# Reading the interface of a minibinder against a Flavobacterium DUF4468 protein

The target, a DUF4468 domain-containing protein from Flavobacterium: MKRFLHYFLIFSAFSTYAQIKVEVTPNGINPNQIQETIPSMTDERFIELSQMWIAEFSRGESNITEVTANSLTIDAMRDNAFLYRNKGETFLHNIKYQLKISKNGDTYTSSIKILEIYARKVLLESTIADYFLPNGILKEGFEEVKPSLERSLNIILNSYDRYLKTTKS

The starting design, a helical minibinder of 75 residues: NENREAFDFLLRLHADDPRGGRRALRALLRQMREERRRNGGRSDEEDAVVEAEIEMVLEELDEQVAAADAAEQQQ

The two are predicted to dock like this:
Amino acid sequence: MKRFLHYFLIFSAFSTYAQIKVEVTPNGINPNQIQETIPSMTDERFIELSQMWIAEFSRGESNITEVTANSLTIDAMRDNAFLYRNKGETFLHNIKYQLKISKNGDTYTSSIKILEIYARKVLLESTIADYFLPNGILKEGFEEVKPSLERSLNIILNSYDRYLKTTKS
Amino acid sequence: NENREAFDFLLRLHADDPRGGRRALRALLRQMREERRRNGGRSDEEDAVVEAEIEMVLEELDEQVAAADAAEQQQ
Repeated sequence: MKRFLHYFLIFSAFSTYAQIKVEVTPNGINPNQIQETIPSMTDERFIELSQMWIAEFSRGESNITEVTANSLTIDAMRDNAFLYRNKGETFLHNIKYQLKISKNGDTYTSSIKILEIYARKVLLESTIADYFLPNGILKEGFEEVKPSLERSLNIILNSYDRYLKTTKS
Repeated sequence: NENREAFDFLLRLHADDPRGGRRALRALLRQMREERRRNGGRSDEEDAVVEAEIEMVLEELDEQVAAADAAEQQQ
């Protein structure tokens, strides 16, 4: 009985804003661009907060490849980004992803795409499309790739969105 | 062995995709050869077996791609 009170208190932390959700398709990530409102801030503060976020979120496994007055391009690693099963065993793959983020007044836009897929430390020259049959259904044994990758991408995108909306300007 | 795991994965992912399989396995073989070169030409015994198996599979994939190319010429 007392354990249910702890769940109730945790639940209230996220009730104030909508959750971002993306879909993994053979043609890419849908939607290919997300737009959200943000608190009033300068372009300089937006860039500073974005740099602080990725440094903490990626634990330093990131590279900012372009910065302008109001935008960033970020390449970052995510370990265990998706899974598949083979002969009863679960295998986890790492990804390098790219975020492109721009501020436009009181909104920002973001897009995310998968640059590289790794089996442990081995770079695979494969794309997400390779996991699908021509009819858009996942190949046998790879059915969990889509939902697990979507969970990872949603975690990334919502972590950034929450950071911008809750960090004091 | 990480290279064995990657090889088995790529075979399964590209089972019905000879062109994709050939591309991916060529890249894996190149990475393994580069790693061996960086190690002064040394590799463990399992890596040597995996390289040999990749080479055998690539010969078969080359023939499958040639057959697919020939079929496309008949359209």

The site on the target combines strand residues (Tyr84, Asn86, Phe91 and His93), a loop from Ala119 to Ser126, the helical residues Asp130 and Tyr131, and a loop from Lys139 to Phe142. The binder lays helix 1 across this mixture of aromatic and charged groups, while helix 2 meets target Leu123, Glu125 and Asp130.

All structures here are computed, and every effect on binding is a prediction rather than a measurement. Each variant is made from the baseline, the best design so far, and compared with it. Edits always refer to the binder.

## 1. H14F

Q: What happens when H14F replaces a histidine in helix 1 with phenylalanine?

A: The edit is predicted to be neutral. Binder His14 rests against target Asp130, and Phe14 does the same. A close approach between the negative charges of binder Asp17 and target Asp130 disappears, without evident benefit. Either ring seems acceptable here, and the starting design remains the baseline.

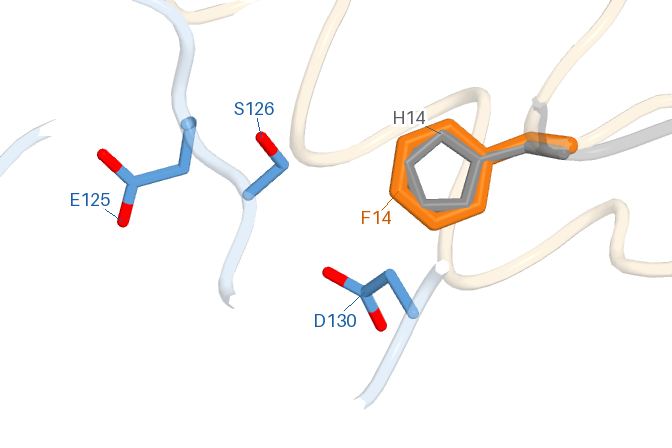
H14F is shown with the old side chain in gray, the new one in orange, and target Glu125, Ser126 and Asp130 in blue. Only one of the repeated predictions is pictured each time, with dashes for its possible hydrogen bonds; a bond that most other predictions lack is treated as absent in the text.

## 2. H14F/N39R

Q: How does H14F/N39R fare, pairing that phenylalanine with an arginine in helix 2?

A: Computed binding stays about the same. Binder Phe14 again lies against target Asp130, while position 39 makes no lasting contact with the target as either asparagine or arginine. The added charge probably has no partner within reach. Neither edit is kept.

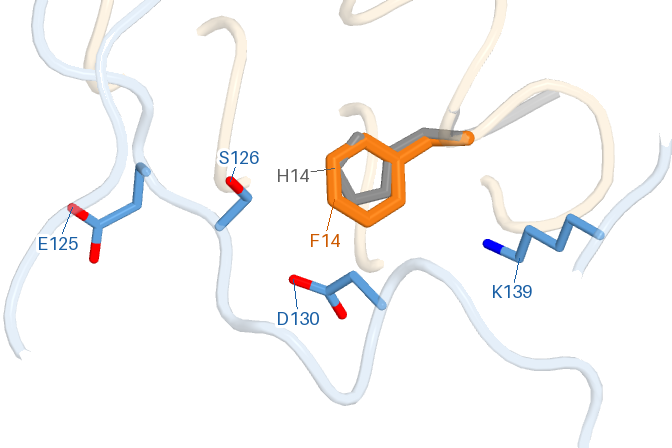
The H14F edit appears with target Glu125, Ser126, Asp130 and Lys139.

## 3. L10W/A27Y

Q: L10W/A27Y puts aromatic side chains into helices 1 and 2. What is the result?

A: The variant scores below the baseline and is set aside. In the baseline, binder Leu10 sits against target Leu124, and binder Ala27 against target Glu125. After the edits, the binder cannot be placed reliably. The larger rings may crowd this target loop, but their separate effects are unknown.

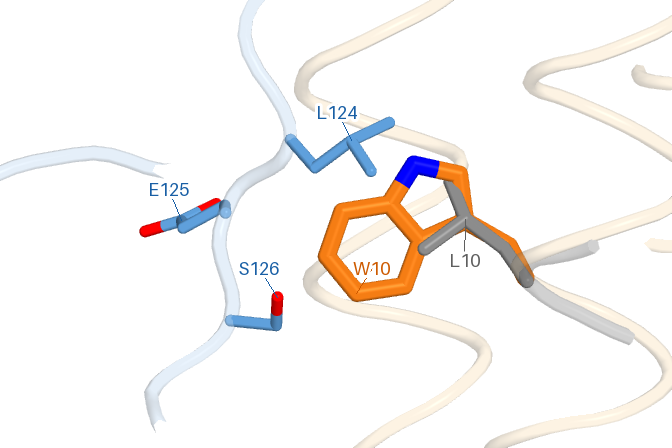
L10W is shown beside target Leu124, Glu125 and Ser126.

## 4. F9H/H14F

Q: What follows when F9H/H14F swaps the rings at two positions of helix 1?

A: The modelled interface improves, and both edits enter the baseline. Binder Phe9 lies among target Tyr84, His93, Leu124, Tyr131 and Phe142. His9 gives up Leu124 but keeps the aromatic neighbours and adds hydrogen bonds to Tyr84 and Tyr131. Histidine plausibly suits this pocket because its flat ring carries nitrogens that can pair with tyrosine hydroxyls.

Binder Phe14 now touches target Ser126 as well as Asp130. Elsewhere, binder Arg23 gains contact with target Glu125, and binder Arg12 loses its hydrogen bond to the backbone of target Arg85. Since H14F alone is neutral, His9 is the likelier source of the gain, though the edits may cooperate.

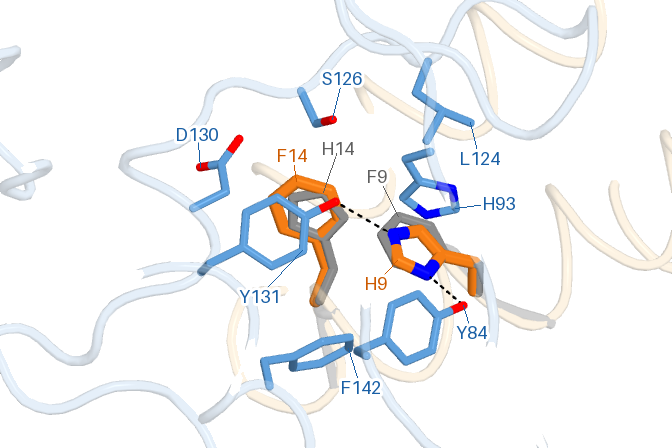
F9H/H14F is shown among target Tyr84, His93, Leu124, Ser126, Asp130, Tyr131 and Phe142.

## 5. E5G

Q: E5G removes a side chain from helix 1. How does the design respond?

A: Computed binding goes down sharply, so Glu5 stays. This binder glutamate leans on target Phe91 and forms a salt bridge with target Arg120. With Gly5, the model finds no dependable arrangement of the complex. Glycine can supply neither side-chain interaction and also tends to destabilize helices, and either effect could contribute.

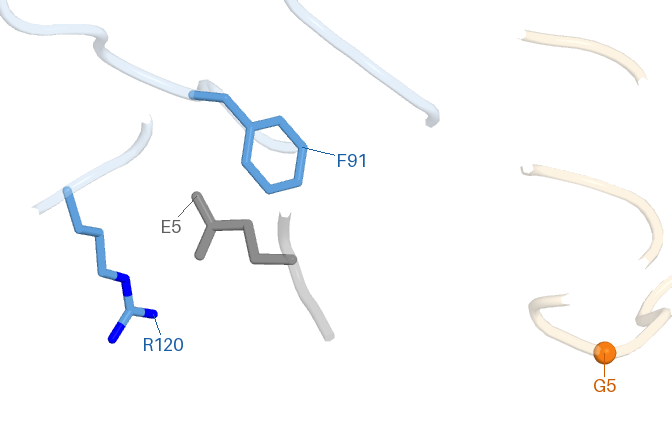
E5G is shown near target Phe91 and Arg120, with the variant superimposed on the earlier design's pose.

## 6. H9I/Q31W

Q: What does H9I/Q31W do, with isoleucine in helix 1 and tryptophan in helix 2?

A: The pair is predicted to impair binding and is not kept. Binder Ile9 touches target Phe91 and His93, but loses the histidine's hydrogen bonds and its packing with Tyr84, Tyr131 and Phe142. Binder Trp31 lies against target Val122 and Leu123, replacing the hydrogen bond from Gln31 to the Leu123 backbone.

Binder Phe14 also parts from target Ser126, and binder Arg23 from target Glu125. The new nonpolar contacts apparently do not repay these losses, although the cost cannot be assigned to one edit.

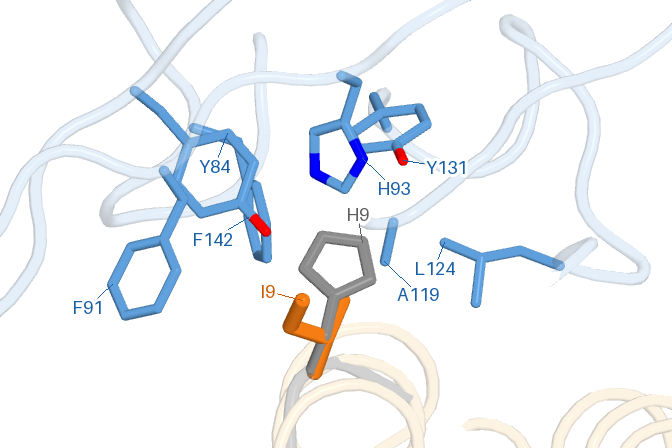
H9I is shown with target residues including Tyr84, Phe91, His93, Tyr131 and Phe142.

## 7. N3Y

Q: Near the start of helix 1, N3Y exchanges asparagine for tyrosine. What is the effect?

A: Computed binding goes up, and Tyr3 joins the baseline. Binder Asn3 only grazes target Val122, whereas the tyrosine settles against it. A broad ring probably covers this nonpolar loop residue better than a small amide can. As the only edit, N3Y accounts for the gain.

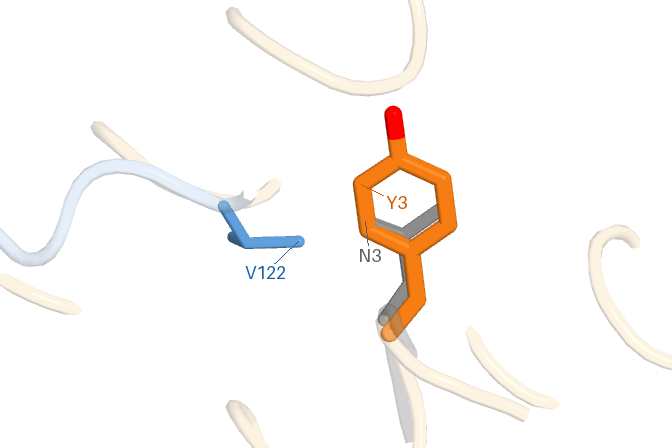
N3Y is shown next to target Val122.

## 8. L13K/A24N

Q: How does L13K/A24N compare, with lysine in helix 1 and asparagine in helix 2?

A: It scores far below the baseline, which stays unchanged. Binder Leu13 nestles against target Asp130, Tyr131 and Phe142 and makes a backbone hydrogen bond to target Lys139. Binder Ala24 merely brushes target Glu125. The variant has no trustworthy placement, so its contacts cannot be read. Putting a charge into leucine's partly aromatic surroundings is a plausible cause, but Asn24 may contribute.

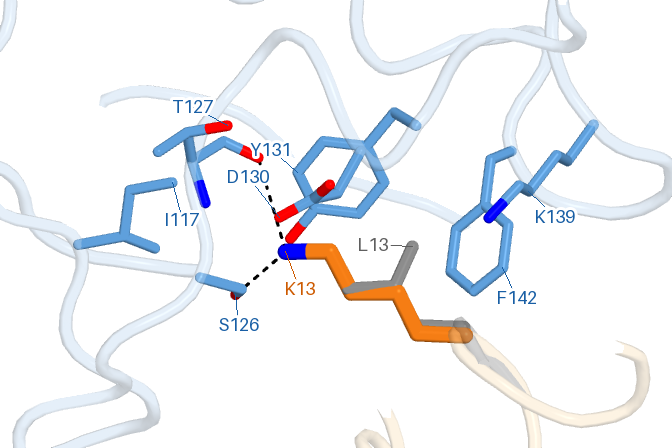
L13K is shown with target residues including Asp130, Tyr131, Lys139 and Phe142.

## 9. E5D/L13E

Q: E5D/L13E shortens one acidic side chain in helix 1 and introduces another. What happens?

A: The combination is predicted to be strongly deleterious and is discarded. The binder's position on the target becomes uncertain. Its Asp5 may be too short to reach target Phe91 and Arg120 as Glu5 does. Its Glu13 would bring a negative charge beside target Asp130, where leucine offers a nonpolar surface. Either change, or both, could be responsible.

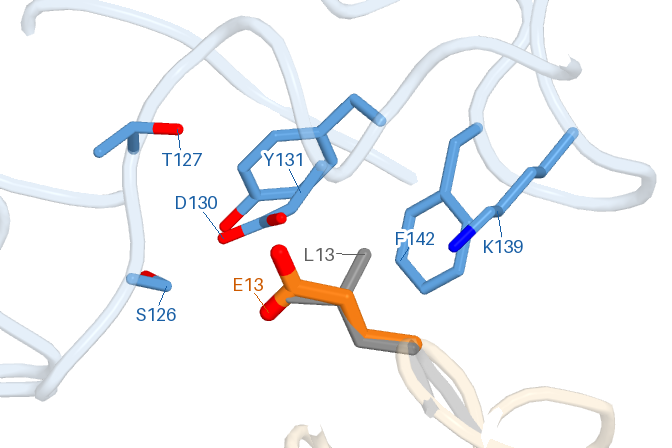
L13E is shown near target Asp130, Tyr131, Lys139 and Phe142, with the variant overlaid on the earlier design's pose.

## 10. L13K/Q31Y

Q: What comes of L13K/Q31Y, which combines lysine in helix 1 with tyrosine in helix 2?

A: The modelled interface deteriorates greatly, and neither edit is carried forward. The binder adopts a different pose, in which neither Lys13 nor Tyr31 keeps hold of the target. The contacts of binder Leu13 are gone, as is the bond from binder Gln31 to the backbone of target Leu123. Every variant that puts a charge at position 13 fares very poorly, suggesting a need for a nonpolar residue, although each also carries a second edit.

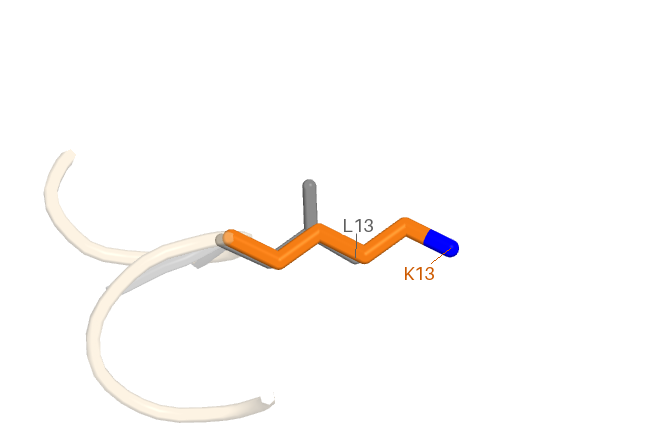
L13K is shown with the old binder laid onto the new pose and no target residue near enough to draw.

## 11. R12F/V49A

Q: R12F/V49A places phenylalanine in helix 1 and alanine in helix 3. How does it score?

A: It scores above the baseline, and both edits are adopted. Binder Arg12 touches target Tyr84, Asn86 and Phe142. Phe12 keeps these neighbours and also reaches Gly141. A rigid ring may fit the aromatic side chains and glycine backbone better than a flexible, charged chain does. Binder position 49 has no persistent target contact before or after, so Phe12 is the likelier contributor, though this variant does not isolate it.

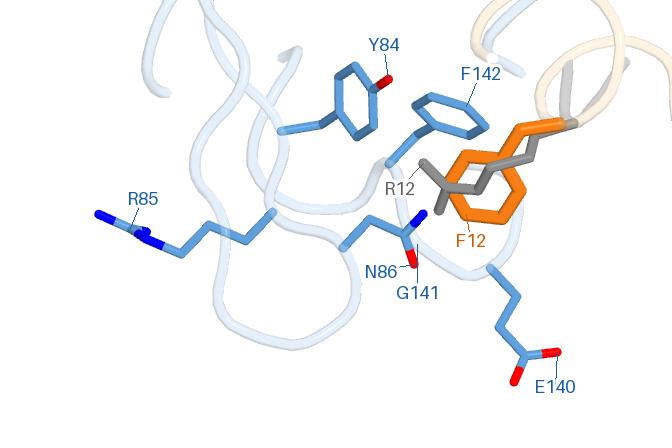
R12F is shown with target Tyr84, Arg85, Asn86, Glu140, Gly141 and Phe142.

## 12. F12R/R23Q

Q: What is the effect of F12R/R23Q, which returns arginine to helix 1 and puts glutamine in helix 2?

A: Computed binding goes down, and the baseline holds. Binder Arg12 retains target Tyr84, Asn86 and Phe142 but loses Gly141. Binder Gln23 forms a hydrogen bond to target Glu125, where Arg23 simply rests against it. The outcome fits a preference for phenylalanine at position 12, but removing a positive charge near Glu125 could also matter.

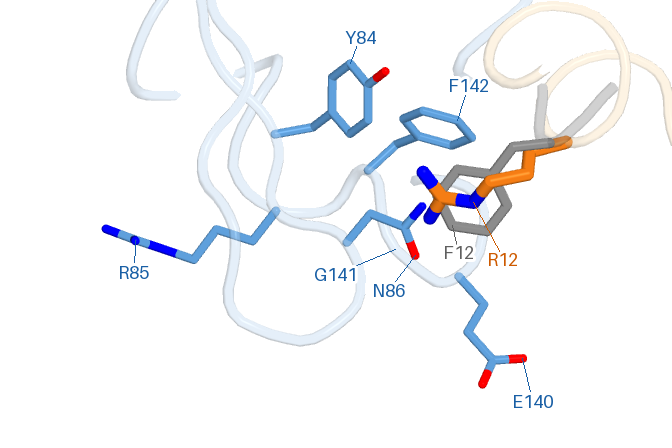
F12R appears among target residues including Tyr84, Asn86, Gly141 and Phe142.

## 13. H9F/F14K

Q: Within helix 1, H9F/F14K restores the original phenylalanine and introduces a lysine. What results?

A: The edits are predicted to impair binding severely and are not kept. Binder His9, which in this baseline hydrogen-bonds to target Tyr84, His93 and Tyr131, gives way to a ring that cannot make those bonds. Phe9 keeps the aromatic packing and regains target Leu124.

Binder Lys14 forms a salt bridge with target Asp130 in place of Phe14's packing against Ser126 and Asp130. Binder Phe12 also loses target Gly141, and binder Arg23 loses target Glu125. The salt bridge apparently cannot offset these losses, though each edit's share is unresolved.

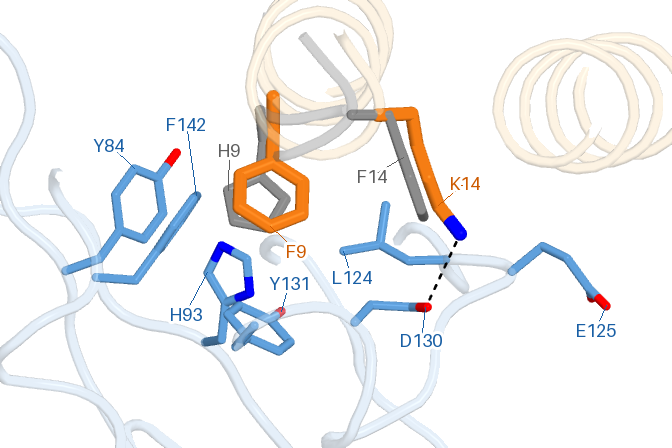
H9F/F14K is shown with target Tyr84, His93, Leu124, Glu125, Asp130, Tyr131 and Phe142.

## 14. E5Q

Q: How does the design respond when E5Q turns an acid in helix 1 into an amide?

A: The variant scores about level with the baseline, so Glu5 is retained. Binder Gln5 lies against target Arg120 without the salt bridge or the Phe91 contact, and binder Glu2 loses touch with target Val122. The charge at position 5 therefore seems dispensable. The large drop with glycine more likely reflects the loss of a long side chain or of helix stability.

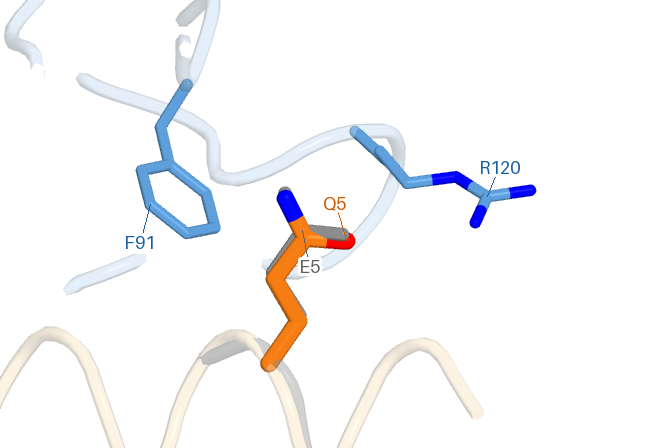
E5Q is shown beside target Phe91 and Arg120.

## 15. F12S

Q: F12S puts a small polar residue in helix 1. What does it do?

A: This edit is predicted to be deleterious, and Phe12 stays. Binder Ser12 reaches only target Phe142, giving up Tyr84, Asn86 and Gly141. As a lone edit, it shows that this side chain matters to the prediction, probably because the ring spans the gap between the target's strand and loop.

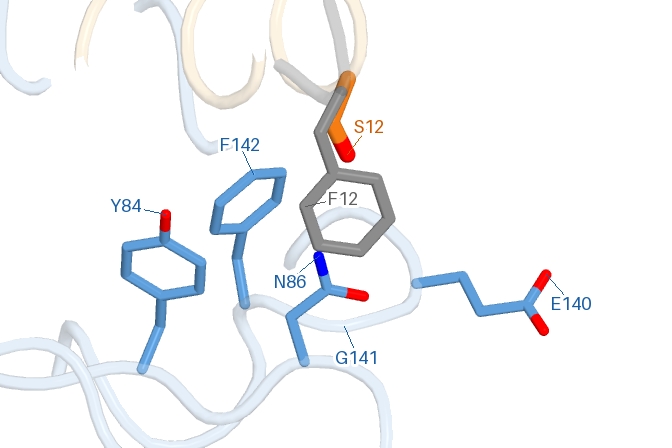
F12S is shown with target Tyr84, Asn86, Glu140, Gly141 and Phe142.

## 16. F12L/L28V

Q: How does F12L/L28V fare, with leucine in helix 1 and valine in helix 2?

A: The modelled interface deteriorates, leaving the baseline in place. Like serine, binder Leu12 contacts only target Phe142. Binder position 28 just skims target Val122 as either leucine or valine. Binder Arg30 gains a salt bridge with target Glu125, while binder Arg23 loses its contact there. Nonpolar character alone seems insufficient at position 12, though an effect of Val28 cannot be excluded.

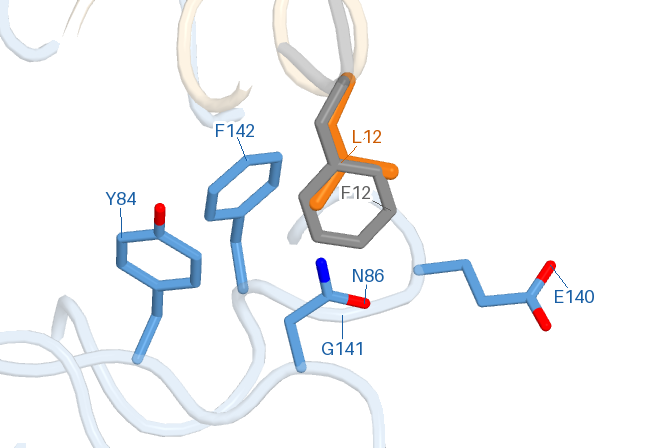
F12L appears beside target Tyr84, Asn86, Glu140, Gly141 and Phe142.

## The final design and what the target wants

The best design is variant 11, which carries N3Y/F9H/R12F/H14F/V49A relative to the start. It scores far above the starting design, and its interface is predicted with confidence.

Its sequence: NEYREAFDHLLFLFADDPRGGRRALRALLRQMREERRRNGGRSDEEDAAVEAEIEMVLEELDEQVAAADAAEQQQ

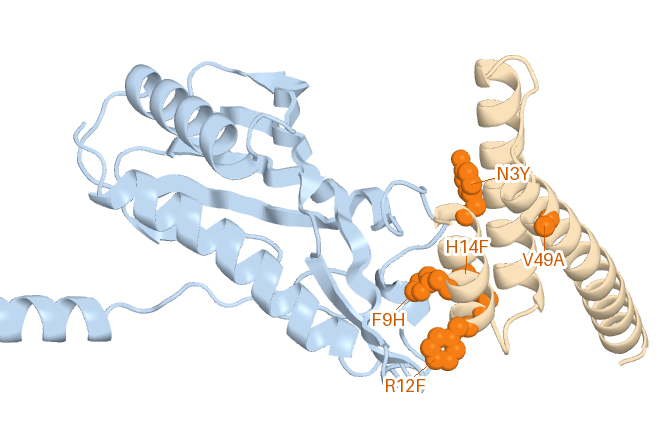
The whole final complex is shown with the target in pale blue, the binder in pale orange, and side chains that differ from the start as orange spheres.

The predictions favor an interface carried by binder helix 1. At position 9 they favor histidine, which both packs and hydrogen-bonds among target Tyr84, His93 and Tyr131. They favor aromatic rings at position 12, spanning target Tyr84, Asn86, Gly141 and Phe142, and at position 3, against target Val122. Position 13 appears to need a nonpolar residue such as leucine beside target Tyr131 and Phe142. Position 5 accepts a long polar side chain, either glutamate or glutamine, and position 14 accommodates a ring against target Asp130.

The predictions argue directly against glycine at binder position 5 and serine at 12. Less certainly, because the evidence comes from paired edits, they disfavor a charge at 13, a purely nonpolar residue at 9, leucine or arginine at 12, and bulky aromatics at 10, 27 and 31. At those last positions the best design keeps leucine, alanine and glutamine, which follow the target loop from Leu123 to Glu125.